Side-chain preferences of an antibody Fv against a DUF4258 domain-containing protein

The starting design is an antibody Fv that sits across strands and adjoining loops of a DUF4258 domain-containing protein. All structures and outcomes described here are computed predictions, not experimental measurements.

Target sequence: MGEYLAPHAKEFLFSKHYQEDKDIDTELTINCIYTGKRMLDEEPNKFKSRKKYRCGELIVVYREYGDYYFVITAFWNIRGDKR

Starting design: VH: QVQLVQSGAEVKKPGSSVKVSCKASGYTLTDDIINWVRQAPGQGLEYLGIIFIPEDFTNYNEKFKGRVTITADKSTSTAYMELSSLRSEDTAVYYCARRNIWGTGGGFSPDVWGQGTMVTVSS VL: DVVMTQSPLSLPVTLGQPASISCRSSQSFEGSYMKTNLYWFQQRPGQSPRRLIYQISNRDSGVPDRFSGSGSGTDFTLKISRVEAEDVGVYYCMQFVDNTGTFGQGTKLEIK

Structure prediction before any mutation:
């Protein structure tokens, strides 16, 4: 099994909020969307993906369109984070 | 048929503002990225910014931040670009261009362009 | 900021001969997702721009197969295998990065 990349792989738009957070490596964000555990959100076409990395669990909130993902936010779920 | 029809040419004085409209014809402007691009006489193309309509998300070229505002009115299927504090170097043809968010193939690039709106800034 | 540099800026070509336009990005986009954001546009005299090539090498609908795009990293090329009279105009590369597009300066193709 390898990562599937269609001939027209999706492109990414990153929200202003996401861009202001310097602690998030964009390659990890993309990896999380493609390979993380995807969960439905209550809103249509909105998803949350999560994946564990060395620095913690990355959670990415995004929308999926035809040729695009729109990344709304991403954050680390670290010890001390309460719901 | 899908078209973008822009408002007519304008002549403005330095220090004033201009608001260019871009009306979708043949479809409803709900699921688009609208791009605004300008071209000074004899010069190349330059982005002003975009609006990603479903998210009401705008992003502006840093060169124009503070002077440009891009909006959309879904009920009239019209996008707008307003440029303030006009200078003579803002004399250009202003284009709107769209990309449908649900389409596949074509990436981010706009595929339908308006006819252009000439804005002349002179004293 | 990304700067896109085209070469040449003026390209006189004899009808039926090949043409080649280079586009160089000031930043390398070696991550796989960023490579796909390179585009070519054609602007015929007196007309709005028209998309030719998306995502480096894919021709848009209705674009003749004499147009081809290629490249990787920072270096990209648009080729026209045999220039026709209708190909006169200005050609722009564009890269979409950080939620915005950046155009090259344009290459004016003329028939000599």
């Amino acid at each position: 099994m390898g990562e599937y990349l269609a001939p027209h792989a999706k492109e990414f738009l990153f929200s202003k909020h996401y861009q202001e957070d310097k602690d998030i490596d964009t390659e990890l964000t993309i990896n999380c969307i493609y390979t993380g555990k995807r969960m439905l959100d209550e809103e249509p076409n909105k998803f949350k993906s999560r994946k564990k990395y060395r620095c913690g669990e990355l959670i990415v909130v995004y929308r999926e369109y035809g040729d695009y993902y729109f990344v709304i936010t991403a954050f680390w779920n670290i010890r001390g984070d309460k719901r | 048929q899908v078209q973008l029809v822009q408002s007519g040419a304008e002549v403005k004085k330095p220090g004033s503002s201009v608001k260019v409209s871009c009306k979708a014809s043949g479809y409803t402007l709900t699921d688009d990225i609208i791009n605004w691009v300008r071209q000074a006489p004899g010069q190349g193309l330059e982005y002003l910014g975009i609006i990603f309509i479903p998210e009401d998300f705008t992003n502006y070229n840093e060169k124009f931040k503070g002077r440009v505002t891009i909006t959309a009115d879904k009920s009239t299927s019209t996008a707008y670009m307003e440029l303030s504090s006009l200078r003579s170097e803002d004399t250009a043809v202003y284009y709107c261009a769209r990309r449908n968010i649900w389409g596949t193939g074509g990436g981010f690039s706009p595929d339908v362009w308006g006819q252009g709106t000439m804005v002349t800034v002179s004293s | 900021d990304v700067v896109m540099t085209q070469s040449p800026l003026s390209l006189p070509v004899t009808l039926g001969q090949p043409a080649s336009i280079s586009c160089r990005s000031s930043q390398s986009f070696e991550g796989s997702y960023m490579k796909t954001n390179l585009y070519w546009f054609q602007q015929r005299p007196g007309q709005s721009p028209r998309r030719l090539i998306y995502q480096i090498s894919n021709r848009d609908s209705g674009v003749p197969d004499r147009f081809s795009g290629s490249g990787s990293g920072t270096d990209f090329t648009l080729k026209i295998s045999r220039v026709e009279a209708e190909d006169v105009g200005v050609y722009y590369c564009m890269q979409f990065v950080d939620n915005t597009g950046t155009f090259g300066q344009g290459t004016k193709l003329e028939i000599k």

Numbering is sequential along each chain and follows no antibody scheme. Binder residues carry the prefix VH or VL, and unprefixed residues belong to the target.

VH supplies most of the starting interface. Its CDR-H2 lies against L13, Y65 and F70, with VH E55 forming a salt bridge to R63. CDR-H3 pairs its backbone with G66 and D67 and reaches the strand around L13. VL meets E11, L13, F14 and the helical residue I30. Each step makes one mutation in the reference, meaning the best design so far, and is judged against it.

1. Introducing VH F108L is predicted to keep affinity about the same. In CDR-H3, leucine retains the phenylalanine's packing against E11, L13 and Y68, gives up F12 and adds a backbone hydrogen bond to E11. VL N37 gains contact with E11, while VH E55 loses its hydrogen bond to Y65. Gains and losses may cancel, and the reference is unchanged.

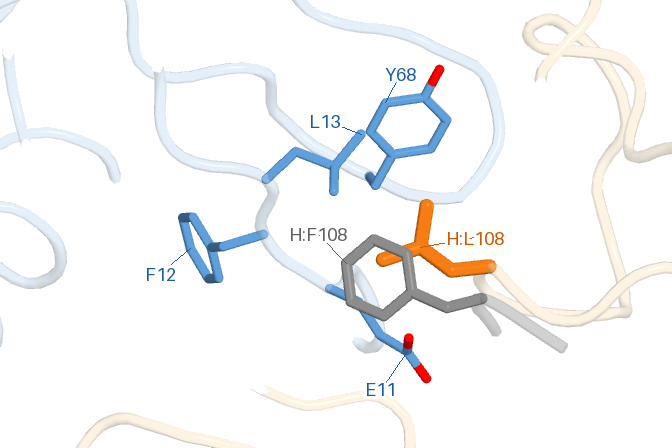
VH F108L, with the old side chain in gray, the new one in orange and target residues E11, F12, L13 and Y68 in blue. Only one of the repeated predictions is pictured each time, with dashes for its possible hydrogen bonds; some don't hold up in repeat predictions, and the text doesn't count them.

2. In the VH F57Y variant, predicted recognition of the target is intact. Either ring at this CDR-H2 position rests against S15, K16 and F70. The added hydroxyl appears to find no partner on the target, and the reference keeps phenylalanine.

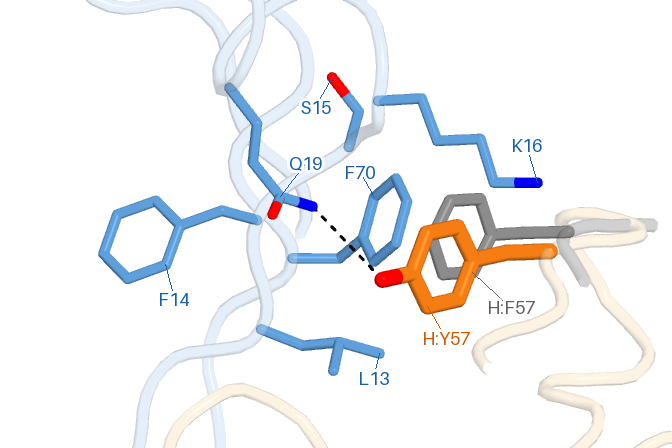
VH F57Y beside target residues S15, K16 and F70.

3. The VH I33Y variant's modelled engagement with the target likely remains steady. Isoleucine in CDR-H1 packs against Y68, which the bulkier tyrosine only grazes. A new contact between VL Y33 and F14 may compensate. The mutation is not carried forward.

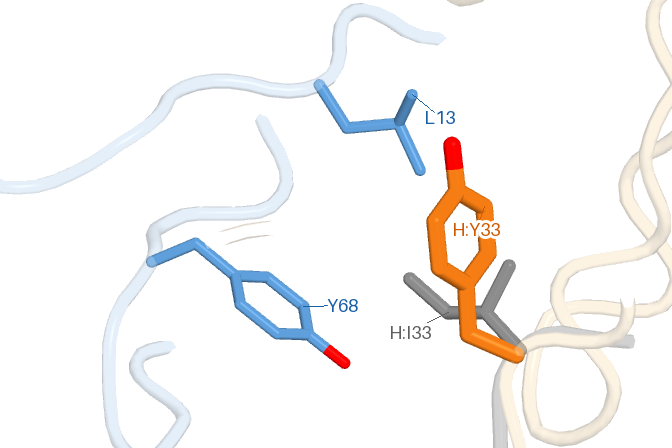
VH I33Y with target residues L13 and Y68.

4. Introducing VL Q55K leaves the expected affinity much as it is. Glutamine in CDR-L2 hydrogen-bonds to E11, whereas lysine lies against E11, forms a salt bridge with it and bonds to the A9 backbone. The cost of stripping water from the charges may offset their attraction. Glutamine stays.

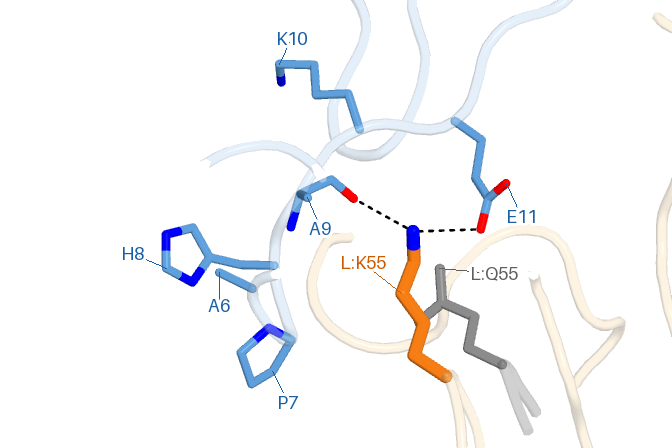
VL Q55K alongside the target segment from A6 to E11.

5. With VL T36I, computed recognition is essentially unchanged. Threonine in CDR-L1 brushes E11, and isoleucine meets H8 and K10 just as lightly, while VL N37 comes against E11. The position seems too peripheral to reward a more hydrophobic side chain, and the reference stands.

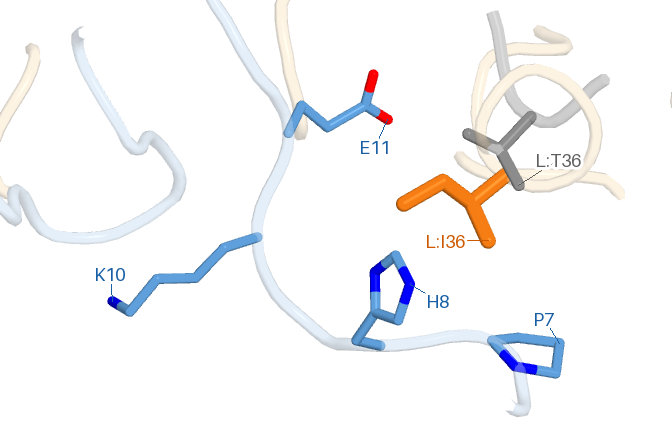
VL T36I near target residues H8, K10 and E11.

6. The VH F52D variant's engagement is predicted to intensify. Phenylalanine in CDR-H2 contacts L13, Y65 and F70. Of these, aspartate keeps only L13, but it adds a hydrogen bond to Y68. Meanwhile VH I50 settles against L13 and VH E55 against Y65. A carboxylate is a good acceptor for a tyrosine hydroxyl, and removing the ring plausibly lets its neighbours fit more closely. This variant becomes the reference.

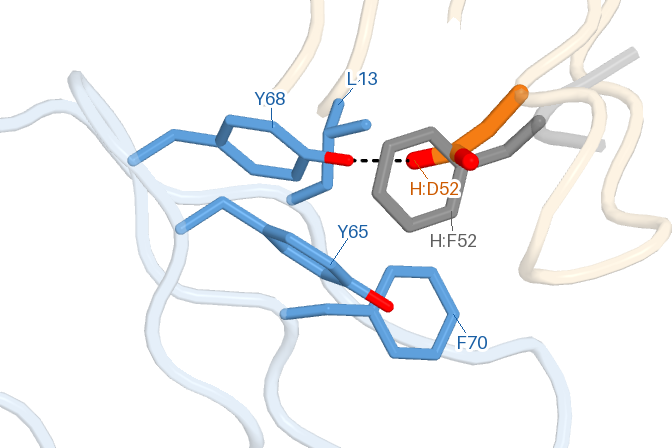
VH F52D among target residues L13, Y65, Y68 and F70.

7. Introducing VL T36A is expected to preserve affinity. In the current reference this threonine rests on P7, while alanine only skims E11, and VH E55 gains packing against R63. Together with step 5, this suggests that little depends on the side chain here. Threonine is retained.

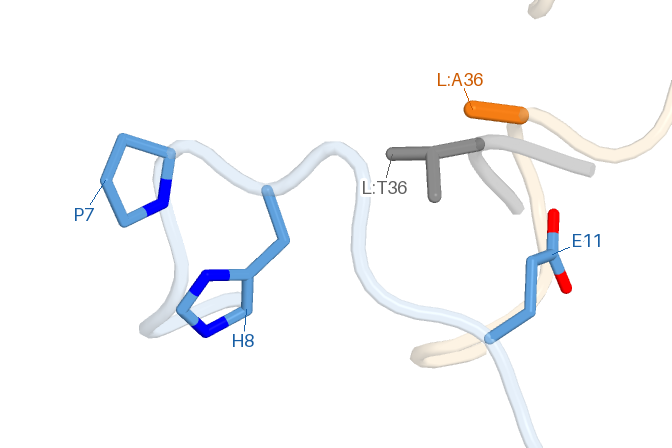
VL T36A near target residues P7, H8 and E11.

8. In the VL S32H variant, predicted recognition holds level. Serine in CDR-L1 hydrogen-bonds to E27, and histidine reduces this to a glancing contact. The bond seems to contribute little, perhaps because water can replace it. The reference keeps serine.

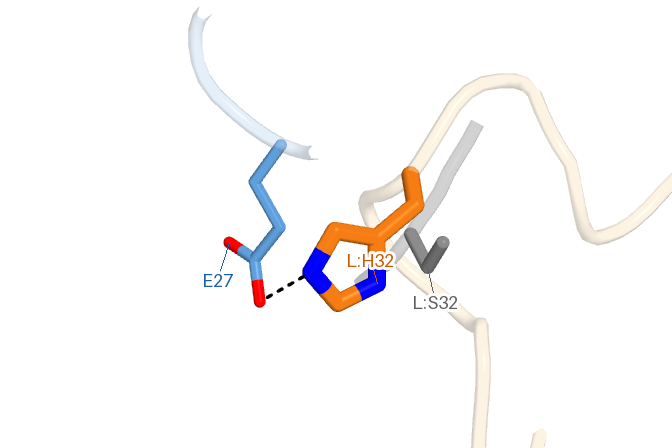
VL S32H with target residue E27.

9. The VL M34D variant's computed engagement likely stays steady. Methionine in CDR-L1 leans on I30, whereas aspartate, a poor match for a hydrocarbon side chain, makes no lasting target contact. The bond from VL S32 to E27 also goes. In possible compensation, VH F57 reaches L13 and VL N37 hydrogen-bonds to E11. The mutation is set aside.

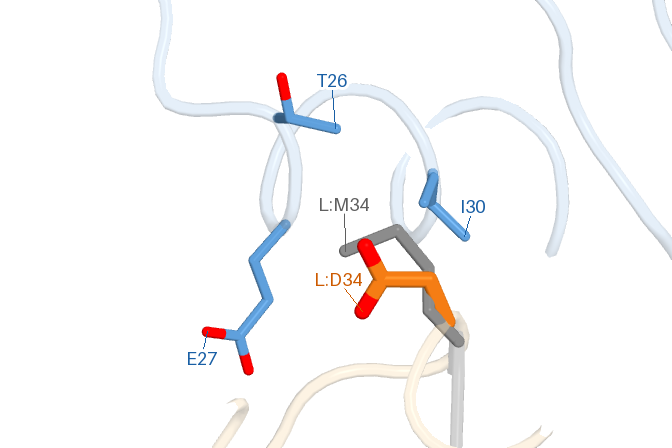
VL M34D with target residues T26, E27 and I30.

10. Introducing VH T104S keeps predicted affinity at about the same level. Threonine in CDR-H3 sits against G66, while serine, lacking the methyl group, only brushes D67. VH G107 also loses its backbone hydrogen bond to D67. Neither lost contact appears essential, and threonine stays.

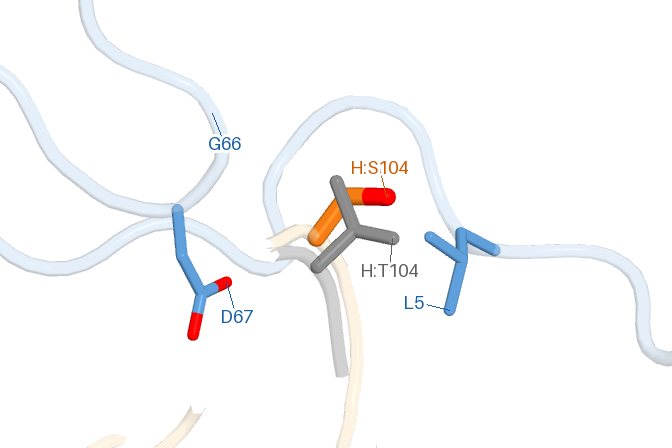
VH T104S beside target residues G66 and D67.

11. In the VH W102R variant, modelled recognition is intact. Tryptophan in CDR-H3 covers N45 and Y65, but arginine finds no stable partner on the target. The salt bridge from VH R99 to D67 and a hydrogen bond from VL Y33 to N31 also disappear. The contacts do not explain why these losses are tolerated. The reference retains tryptophan.

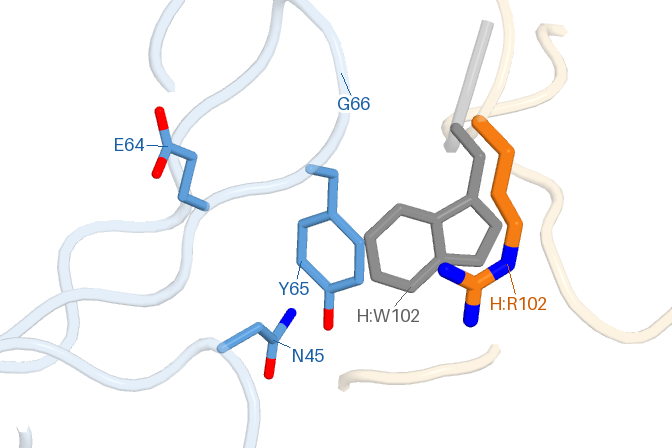
VH W102R with target residues N45, E64, Y65 and G66.

12. The VL F96S variant's engagement is expected to remain steady. Phenylalanine in CDR-L3 packs against L13, whereas serine merely grazes E11. VH F108 loses Y68, and the hydrogen bonds from VL S32 to E27 and VL Y33 to N31 lapse. New packing, by VL Y33 against F14 and T26 and by VH E55 against R63, may balance this. The mutation is not adopted.

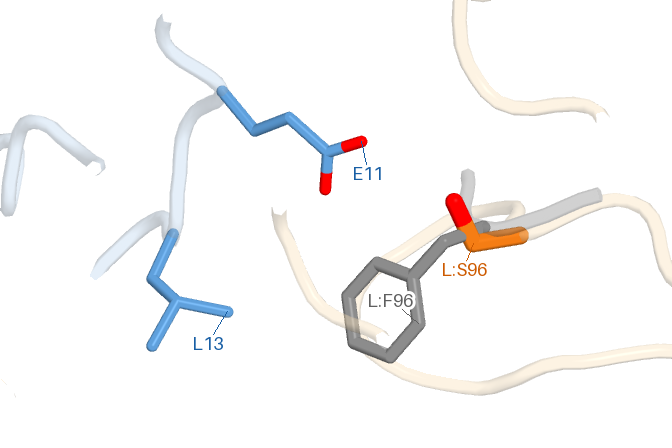
VL F96S with target residues E11 and L13.

13. Introducing VH I101V raises predicted affinity. Valine preserves this CDR-H3 position's packing against Y65 and Y68 and its backbone pairing with G66, while VH E55 gains packing against R63. The shorter branched side chain may fit more easily against the tyrosines, although such similar contacts leave the cause uncertain. The mutation joins VH F52D in the reference.

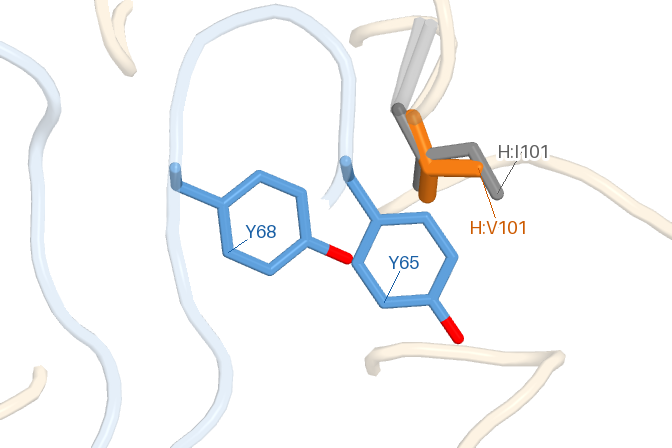
VH I101V beside target residues Y65 and Y68.

14. With VH F108L, now made in the updated reference, predicted recognition is better. Leucine keeps the packing against E11, L13 and Y68 and adds a backbone hydrogen bond to E11. In contrast to step 1, phenylalanine has no F12 contact to surrender, and VH E55 keeps its bond to Y65. The new bond may therefore be a net gain in this setting. The mutation is carried forward.

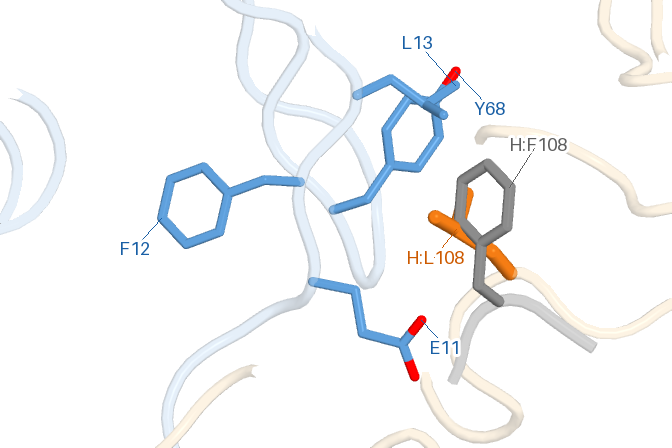
VH F108L among target residues E11, F12, L13 and Y68.

15. The VL Y33H variant's modelled engagement likely remains steady. Tyrosine in CDR-L1 rests on I30, and histidine keeps that contact while reaching F12 and F14 and hydrogen-bonding to E27. Partly burying a polar ring may cost what these contacts return. The reference keeps tyrosine.

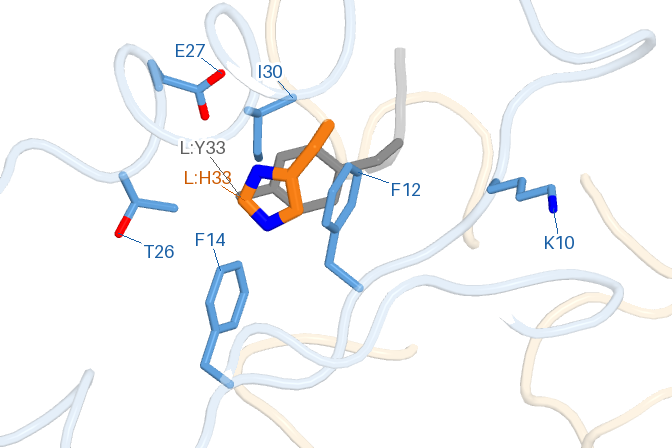
VL Y33H among target residues F12, F14, E27 and I30.

16. Introducing VL S32H into the current reference leaves predicted affinity about the same. Serine now has no persistent target contact, histidine only skims Y4 and A6, and VH F57 loses its packing against F14. As in step 8, the position appears marginal, and serine stays.

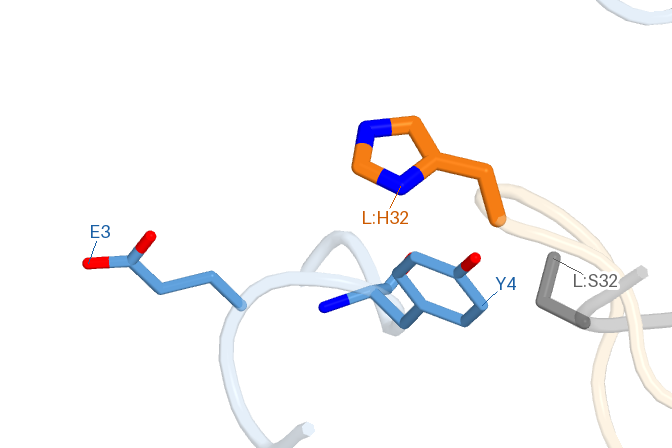
VL S32H near target residues E3 and Y4, with the old binder superimposed on the new pose.

The best design of the series combines VH F52D, VH I101V and VH F108L. It ranks far above the starting design in the predictions, and its interface is modelled with confidence.

Final design: VH: QVQLVQSGAEVKKPGSSVKVSCKASGYTLTDDIINWVRQAPGQGLEYLGIIDIPEDFTNYNEKFKGRVTITADKSTSTAYMELSSLRSEDTAVYYCARRNVWGTGGGLSPDVWGQGTMVTVSS VL: DVVMTQSPLSLPVTLGQPASISCRSSQSFEGSYMKTNLYWFQQRPGQSPRRLIYQISNRDSGVPDRFSGSGSGTDFTLKISRVEAEDVGVYYCMQFVDNTGTFGQGTKLEIK

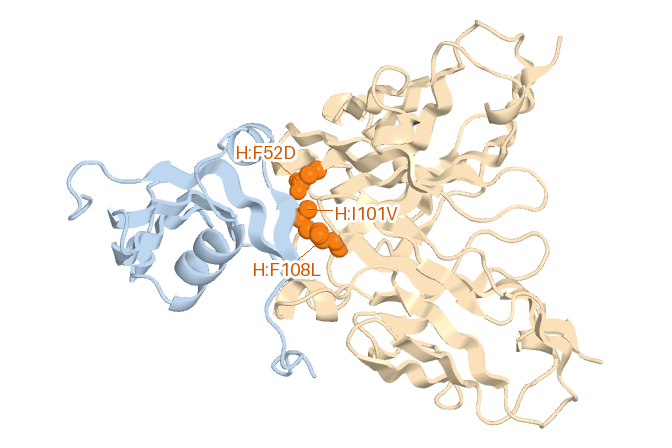
The whole final complex, with the target in pale blue, the binder in pale orange and the side chains that differ from the start as orange spheres.

Against this target, the predictions favor compact side chains around L13, Y65 and Y68. The clearest preferences are a short hydrogen-bond acceptor at VH 52, facing Y68, a small branched hydrophobic residue at VH 101, and leucine at VH 108 once the other two are in place.

Around this centre, the modelled interface pairs the acidic VH E55 with R63 and Y65, an aromatic ring at VH 57 with F70, and the CDR-H3 backbone with G66 and D67. VL Y39 and VL Q55 offer hydrogen bonds to E11, and VL N99 bonds to the F14 backbone, although the steps do not establish that each contact is required.

No mutation ranks clearly below its reference, so what to avoid is relative: the predictions disfavor phenylalanine at VH 52 and, in the later backgrounds, isoleucine at VH 101 and phenylalanine at VH 108. They tolerate the CDR-L1 mutations and a salt bridge to E11 without rewarding them, which suggests that fit around L13 and Y68 matters more than extra contacts at the edge.